# Side-chain chemistry at a nanobody interface with a WYL domain protein

The target was a WYL domain-containing protein from Myxococcota.

Target sequence: MHADHQVFLDAIAAKRKLSVRFFDRKKNKERVVTCAPLDFGPLRGELEPVDRYQLWDLEGKRKPLNIPLLPADVVTMTPLDDTFDPATIITWAFKPGAWRVPRDWAEFS

Starting nanobody, numbered sequentially along the chain rather than by an antibody scheme: QVQLVESGGGSVQAGGSLRLSCAASGSIDSISFYGWFRQAPGKEREGVAALENFDEGTYYANSVKGRFTVSLDNAKNTVYLQMNSLKPEDTALYYCAASKGPPMYAFDQEFYDYWGQGTQVTVSA

Backbone model:
């Protein structure tokens, strides 16, 4: 669990944007992105499950917008004043009850 | 809209190899994950392999780990499943699938938005 874990959970509950600084393993450097926090937990079906922060890049034009981060790769998660609308993010076939972290996002809970 | 078209299926003797291809077209820039699934006669469809688009991380079902390899050719927008050391129990209809969302469950078919038609793989003893 990262030291800013509670910041992440509070941002999910409040629909608050985060500024996330992280180490991008593919690019071998630190990056900062403005994100929506989506969820925290392991991917099911992994032989050795590892918890990940699921983030959604709100300002990127590069695909994919989903950013899965190991806690060790997160440097900081800082709440921003702005909020996000889940309806503008969730364009996939959403399954109610799929989130590991509970939230009140109306039809996207 | 995303279209997925599988190819490369066929018949092979046990111990042989096949490479399946999945050509992706349409609005593919939004795809977060690709997955390969298979369905043998009389069985539930099951996940075989998956690939994260962000860092090209790969995931495998225990029954195929070490024998199958999933990869992505971004220039061709094509996902591959290299299947080595094939066994009769690998006989199935193989599907390519794609998800726009963060699939919490890489091998749960309910998290995949797009599906191909399937390509048959038959492995004889």
């Amino acid at each position: 669990m990262h030291a800013d874990h509670q910041v992440f959970l509070d941002a999910i509950a409040a629909k608050r944007k985060l500024s996330v600084r992280f180490f991008d393993r593919k690019k071998n450097k630190e990056r900062v992105v403005t994100c929506a926090p989506l969820d925290f937990g392991p991917l099911r079906g992994e032989l050795e499950p590892v918890d990940r922060y699921q983030l959604w890049d709100l300002e990127g034009k590069r695909k994919p917008l989903n950013i899965p981060l190991l806690p060790a790769d997160v440097v900081t998660m800082t709440p921003l004043d702005d909020t996000f609308d889940p309806a503008t993010i969730i364009t996939w076939a959403f399954k109610p009850g799929a989130w590991r972290v509970p939230r009140d996002w109306a039809e996207f809970s | 809209q995303v279209q997925l078209v599988e190819s490369g299926g066929g018949s092979v003797q046990a111990g042989g190899s096949l490479r399946l291809s999945c050509a992706a077209s349409g609005s593919i820039d939004s795809i977060s994950f690709y997955g390969w699934f298979r369905q043998a006669p009389g069985k539930e469809r099951e996940g075989v392999a998956a690939l994260e688009n962000f860092d090209e991380g790969t995931y495998y079902a225990n029954s195929v780990k070490g024998r199958f390899t999933v990869s992505l050719d971004n220039a061709k927008n094509t996902v591959y499943l290299q299947m080595n050391s094939l066994k009769p129990e690998d006989t199935a209809l193989y599907y390519c699938a794609a998800s726009k969302g963060p699939p919490m469950y890489a091998f749960d078919q309910e998290f995949y938005d797009y599906w191909g038609q399937g390509t048959q793989v038959t492995v004889s003893a």

All structures and binding effects described here were computed, and it would take experiments to confirm them.

## The CDR loops across the target surface

Round 1 made the CDR1 substitution F33E, which scored about level with the starting design. The binder's phenylalanine had rested against target L43, whereas the glutamate formed a salt bridge with target R44. A polar contact apparently compensated for a hydrophobic one without improving on it. The starting sequence remained the working design.

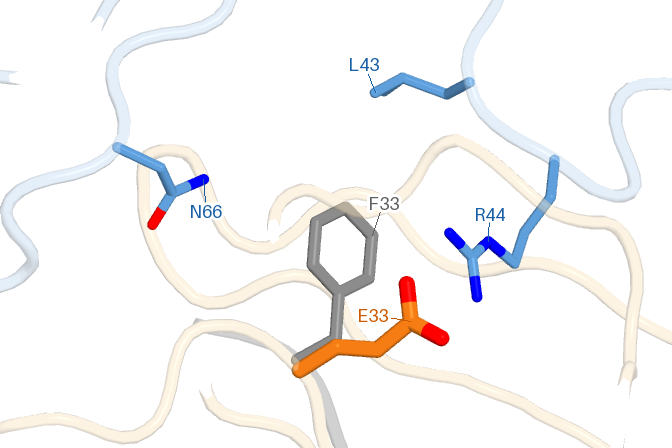
F33E near target L43, R44 and N66, with the old side chain in gray, the new one in orange and target residues in blue. Here and below, any dashes link polar atoms that lie close in one sampled model; the description keeps to bonds found in a majority of the models.

Round 2 combined F54Y in CDR2 with K100F in CDR3, and the pair ranked far lower. Binder F54 had lain against target P64, I67 and P68, while binder K100 had contacted target T91 and W92 and hydrogen-bonded to the T91 backbone. The variant could not be placed reliably on the target. Adding a hydroxyl beside a nonpolar patch or removing the lysine's hydrogen bond could each have been costly, but their effects were not separated.

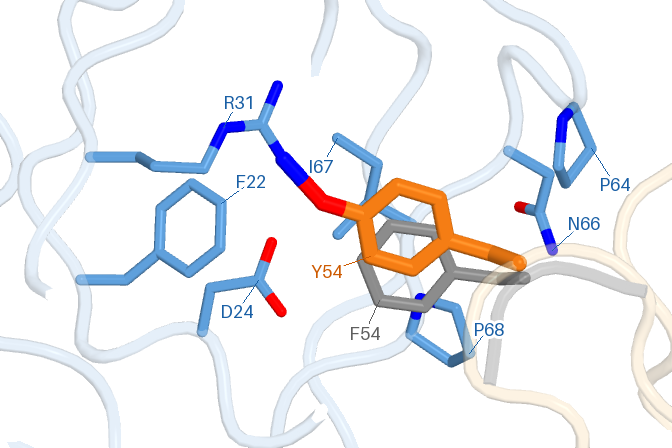
F54Y with target residues including P64, I67 and P68.

In round 3, P102T in CDR3 was strongly disfavored by the calculation. The proline had nestled against target L38, Q54 and W92, and with threonine no dependable complex emerged. Proline offers a compact nonpolar ring and restrains the backbone, so the substitution may have cost both fit and loop shape.

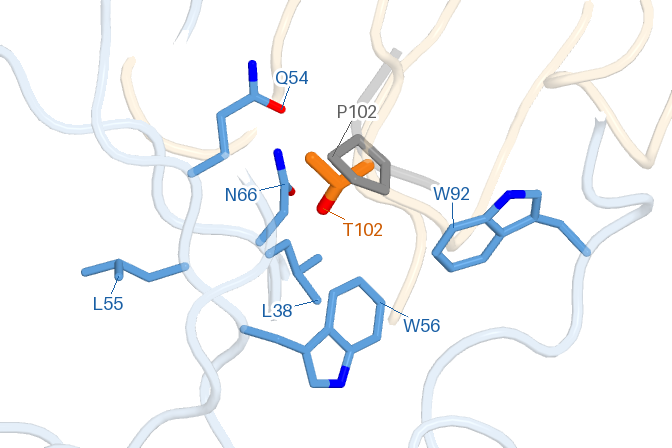
P102T among target residues including L38, Q54 and W92.

S32K, the CDR1 substitution of round 4, also scored far below the working design. The serine had only grazed target W56, P64 and N66, and the lysine variant's position was uncertain. A long, charged side chain may not have fitted there: a residue with little contact does not necessarily have room to grow.

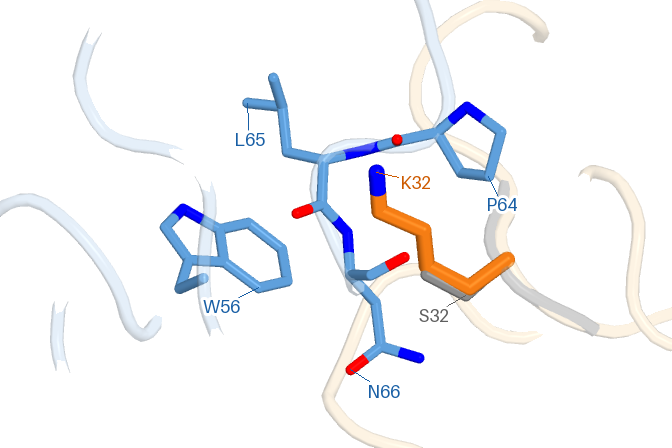
S32K laid onto the working design's pose, beside target W56, P64, L65 and N66.

Round 5 tested Y59N in CDR2, which left the ranking essentially unchanged and was not kept. The tyrosine had touched target L43 and E46, while the shorter asparagine reached only E46. The ring's contact with L43 therefore seemed dispensable at this stage.

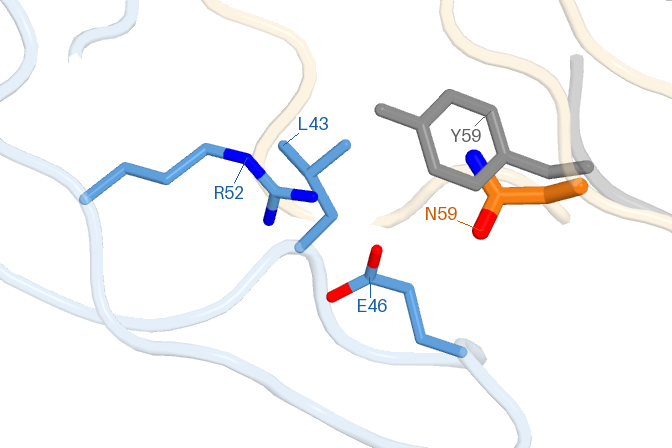
Y59N near target L43, E46 and R52.

Round 6 paired S30R in CDR1 with G101S in CDR3, and the variant underperformed in silico. Binder S30 had made no lasting contact, and binder G101 had just brushed target W92. With no trustworthy model of the new complex, this round alone could not assign the loss to either substitution.

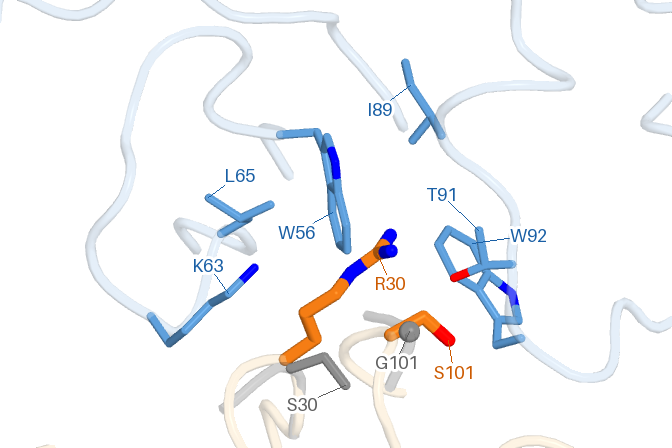
G101S and S30R laid onto the working design's pose, with target residues including W56, K63 and W92.

## CDR3 and the target loops around R44 and W92

In round 7, P103F ranked about even with the working design. The proline had scarcely reached target L43, whereas the phenylalanine settled against target A98 and W99. Binder P102 also gained contact with W99, but binder K100 lost its hydrogen bond to the target T91 backbone. These changes may have cancelled, and the proline stayed.

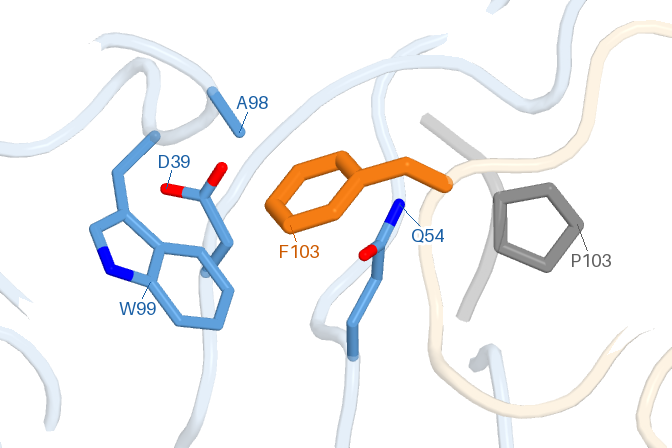
P103F with target D39, Q54, A98 and W99.

G101N, in round 8, was computed to be highly unfavorable. Where the binder's glycine had lightly touched target W92, asparagine left the whole binding arrangement in doubt. Glycine fits tight spaces and permits backbone angles that other residues resist, and CDR3 may have needed either property.

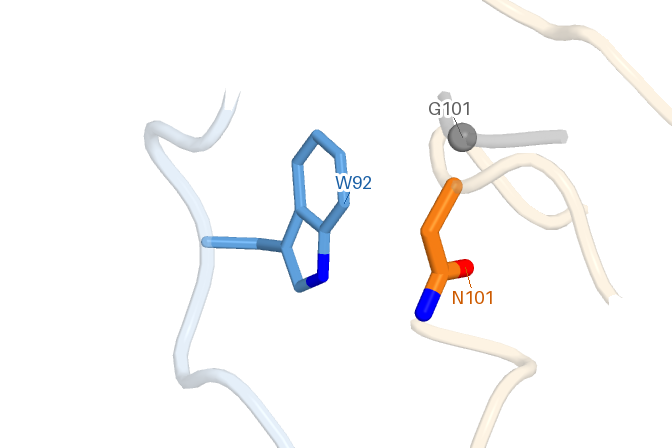
G101N beside target W92.

Round 9 tried G101S alone, and it scored below the working design, though less severely than asparagine had. Again the glycine's glancing contact with target W92 gave way to an unreliable model. Even a small side chain seemed unwelcome, and this substitution was enough to account for the loss in round 6, leaving the effect of S30R unknown.

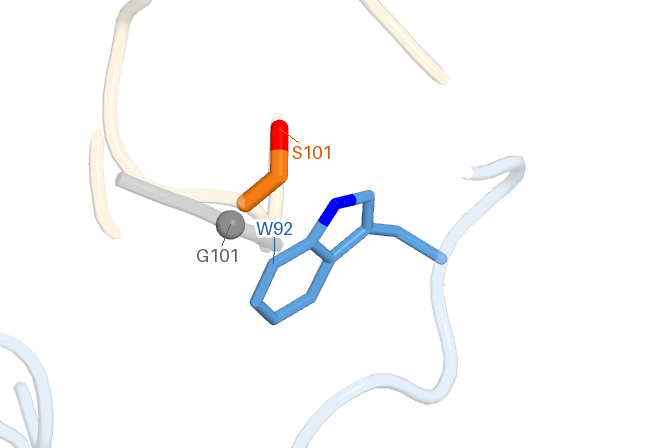
G101S beside target W92.

Round 10 introduced Y105D and E110F together, and the result ranked far higher. Binder Y105 had both leaned on and hydrogen-bonded to target R44, and the aspartate retained contact without that bond. Binder E110 had formed a salt bridge with target K95, whereas the phenylalanine spread across target A93, F94 and K95. Elsewhere, binder Y59 gained a hydrogen bond to target R52, binder P102 reached target N66, and binder K100 lost its bond to the target T91 backbone.

An aromatic ring can cover nonpolar surface, including the stem of a lysine, and an acidic residue is a reasonable neighbor for an arginine. Either could have helped, since neither substitution was tested alone. The double variant became the working design.

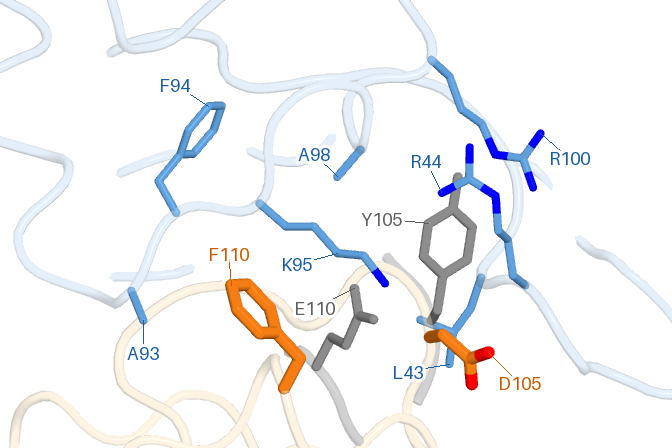
E110F and Y105D with target residues including R44, A93, F94 and K95.

In round 11, A106L outperformed that design in silico and was carried forward. Alanine had touched only target L43, but leucine also reached target E46 and made a backbone-to-backbone hydrogen bond with target R44. Binder F107 came to rest on target G45, and the hydrogen bonding between binder M104 and R44 rearranged. The larger nonpolar side chain probably seated CDR3 more snugly along this target loop.

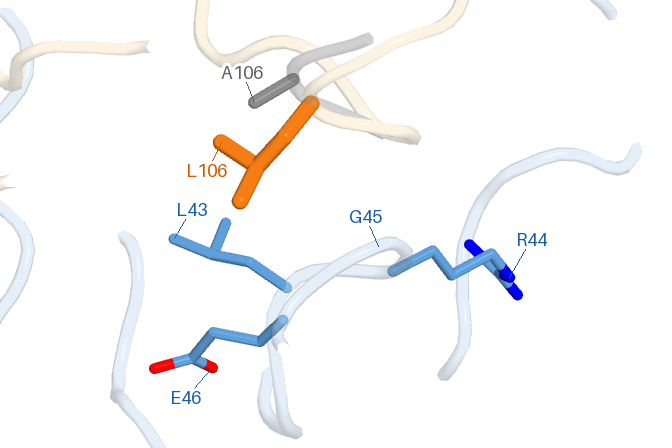
A106L along target L43, R44, G45 and E46.

D108P, in round 12, ranked far below the updated working design. The aspartate had formed a salt bridge with target K95, while the proline made no consistent contact. Binder K100 also slipped off target W92, and a new salt bridge between binder D105 and target R44 did not make up the difference. Both the missing charge and proline's constraint on the backbone were plausible causes.

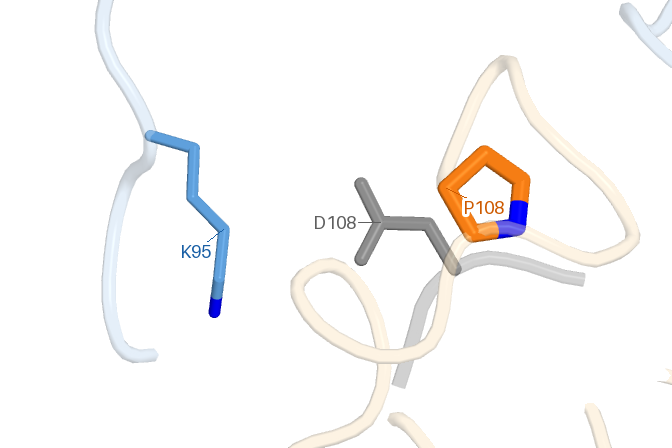
D108P near target K95.

The calculation also heavily disfavored F107L in round 13. The phenylalanine had lain against target G45, which leucine hardly reached. Binder Y59 lost contact with target L43, and binder L106 with target E46. A glycine leaves its backbone exposed to a flat ring, so the branched leucine may have been a poorer fit that also unsettled its neighbors.

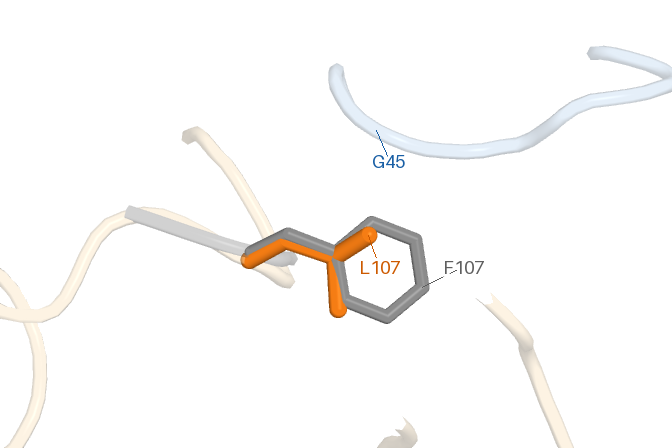
F107L beside target G45.

## CDR2, the strand around target P68, and the other loops

Round 14 made the CDR2 substitution D55F, which scored above the working design and was adopted. The aspartate had no stable partner, whereas the phenylalanine covered target P68 and L69. Neighboring binder F54 gave up its own contact with P68. The gain likely came from replacing an unpaired charge with a ring that extended hydrophobic coverage along this strand.

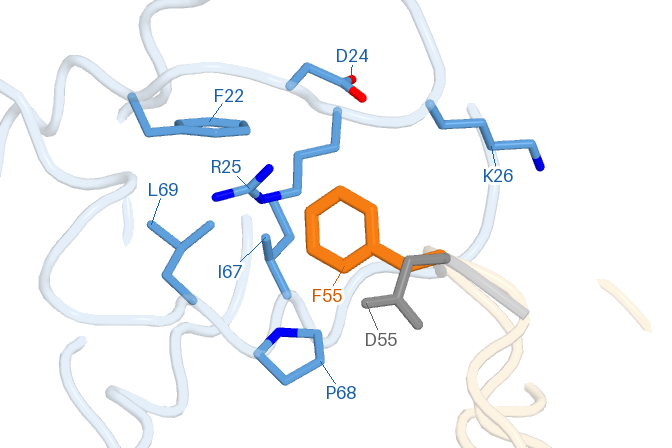
D55F with target residues including K26, I67, P68 and L69.

Round 15 returned to CDR3 with G101W, which ranked far lower. The glycine had only skimmed target W56 and W92, while tryptophan pressed against both and against target L38, Q54 and W99. However, binder P102 lost L38 and W92, and binder N62 lost target L47. Tryptophan appeared to take over the proline's place. Together with the serine and asparagine results, this suggested that the loop depended on glycine's size or flexibility, however much surface a replacement could cover.

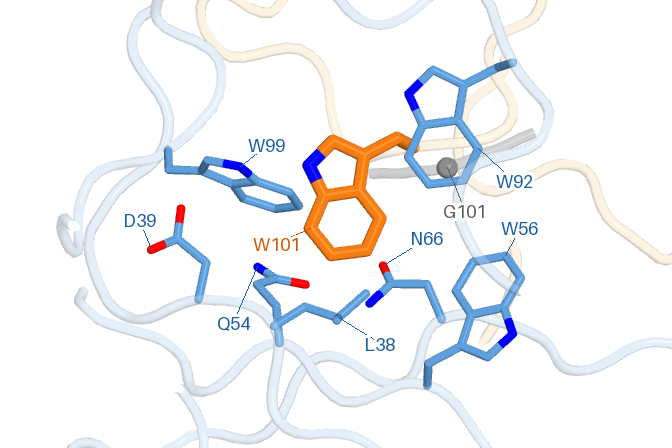
G101W among target residues including L38, Q54, W56, W92 and W99.

In round 16, E52R in CDR2 underperformed by a wide margin in silico. Both side chains touched target P68, but the new arginine brought a positive charge close to the target's own R52. Binder S32, N53 and F54 lost contact with target N66, P64 and I67, respectively. Charge repulsion, perhaps aided by extra bulk, was a likely cause of the disruption.

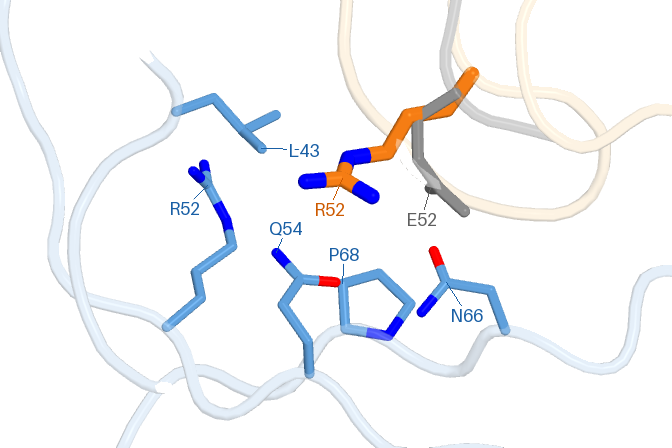
E52R with target residues including R52, N66 and P68.

Round 17 combined I28D in CDR1 with F55Y in CDR2, and the pair scored about the same as the working design. Binder I28 had been marginally in contact with target K63, and the aspartate made a backbone-mediated hydrogen bond to it. The tyrosine left target P68, kept L69, reached R25 and L70, and hydrogen-bonded to target D73 and the L70 backbone. Binder S30 gained contacts, while binder D29, L106 and F111 lost some. The added polar bonds brought no net benefit, and neither substitution was retained.

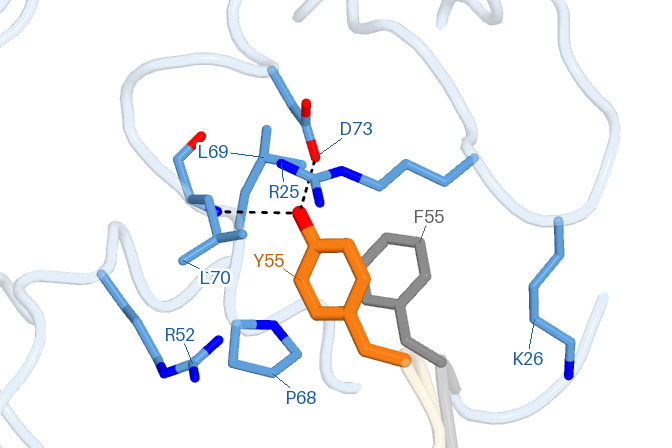
F55Y with target residues including R25, P68, L69, L70 and D73.

F111Y in CDR3, tested in round 18, was computed to be roughly neutral. Phenylalanine had touched target K95 and A98, and tyrosine kept only K95. The hydroxyl seemed tolerated but found no hydrogen-bond partner on the target, and phenylalanine remained.

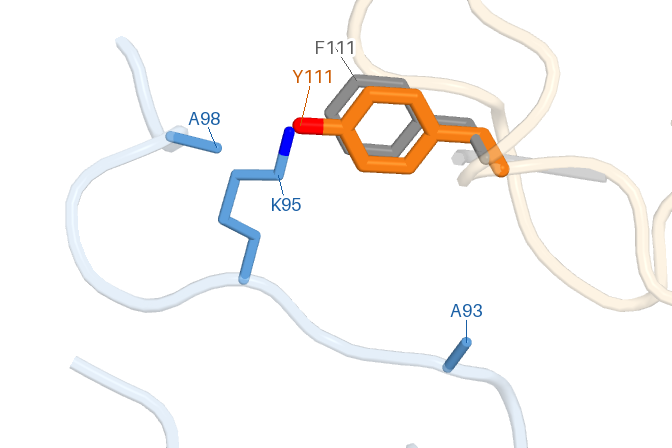
F111Y near target A93, K95 and A98.

In round 19, E52D ranked alongside the working design and was not adopted. Aspartate preserved the glutamate's contact with target P68, and binder P102 gained one with target Q54. Set against the arginine result, this suggested that negative charge mattered more here than the exact length of the acid.

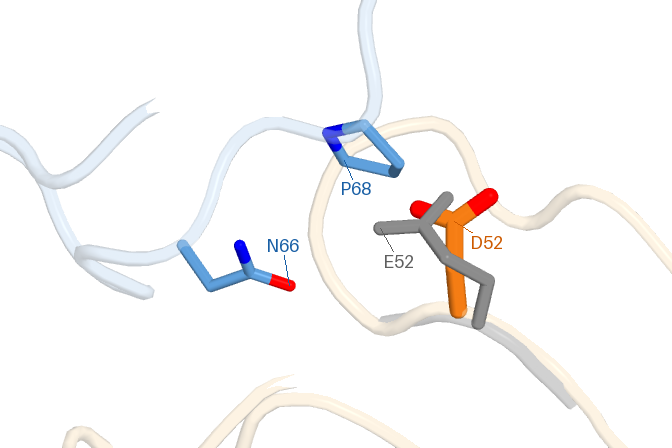
E52D beside target N66 and P68.

## The interface as a whole

The best design was the one reached in round 14, carrying D55F, Y105D, A106L and E110F. It ranked far above the starting nanobody, and its interface was predicted with confidence.

Final sequence: QVQLVESGGGSVQAGGSLRLSCAASGSIDSISFYGWFRQAPGKEREGVAALENFFEGTYYANSVKGRFTVSLDNAKNTVYLQMNSLKPEDTALYYCAASKGPPMDLFDQFFYDYWGQGTQVTVSA

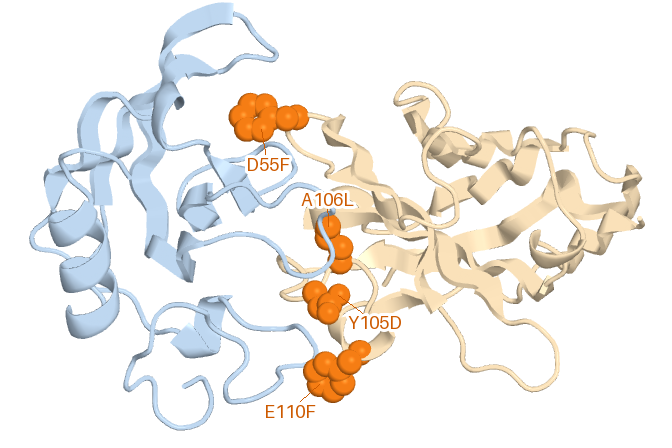
The final complex, with the target in pale blue, the binder in pale orange and the side chains that differ from the start as orange spheres.

The predictions favored nonpolar coverage of several target patches. In CDR3, binder L106 and F107 followed the target loop from L43 to E46, supported by backbone hydrogen bonds to R44, and position 107 preferred its ring to leucine. Binder F110 covered target A93 to K95 and binder D105 sat against target R44, although these were favored only as a pair. In CDR2, binder F54 and F55 covered target P64 and the stretch from I67 to L69.

The calculations also favored keeping binder G101 and P102 beside target W92, a small residue at binder position 32, an acid at binder position 52 near target R52, and binder D108 paired with target K95. Binder positions 33, 59, 103 and 111 tolerated the alternatives tried, without gain. The changes to avoid, by these predictions, were a side chain at 101, threonine at 102, lysine at 32, arginine at 52, leucine at 107, proline at 108, and F54Y combined with K100F. Extra contacts appeared to help only when they left the fit of the surrounding loops largely intact.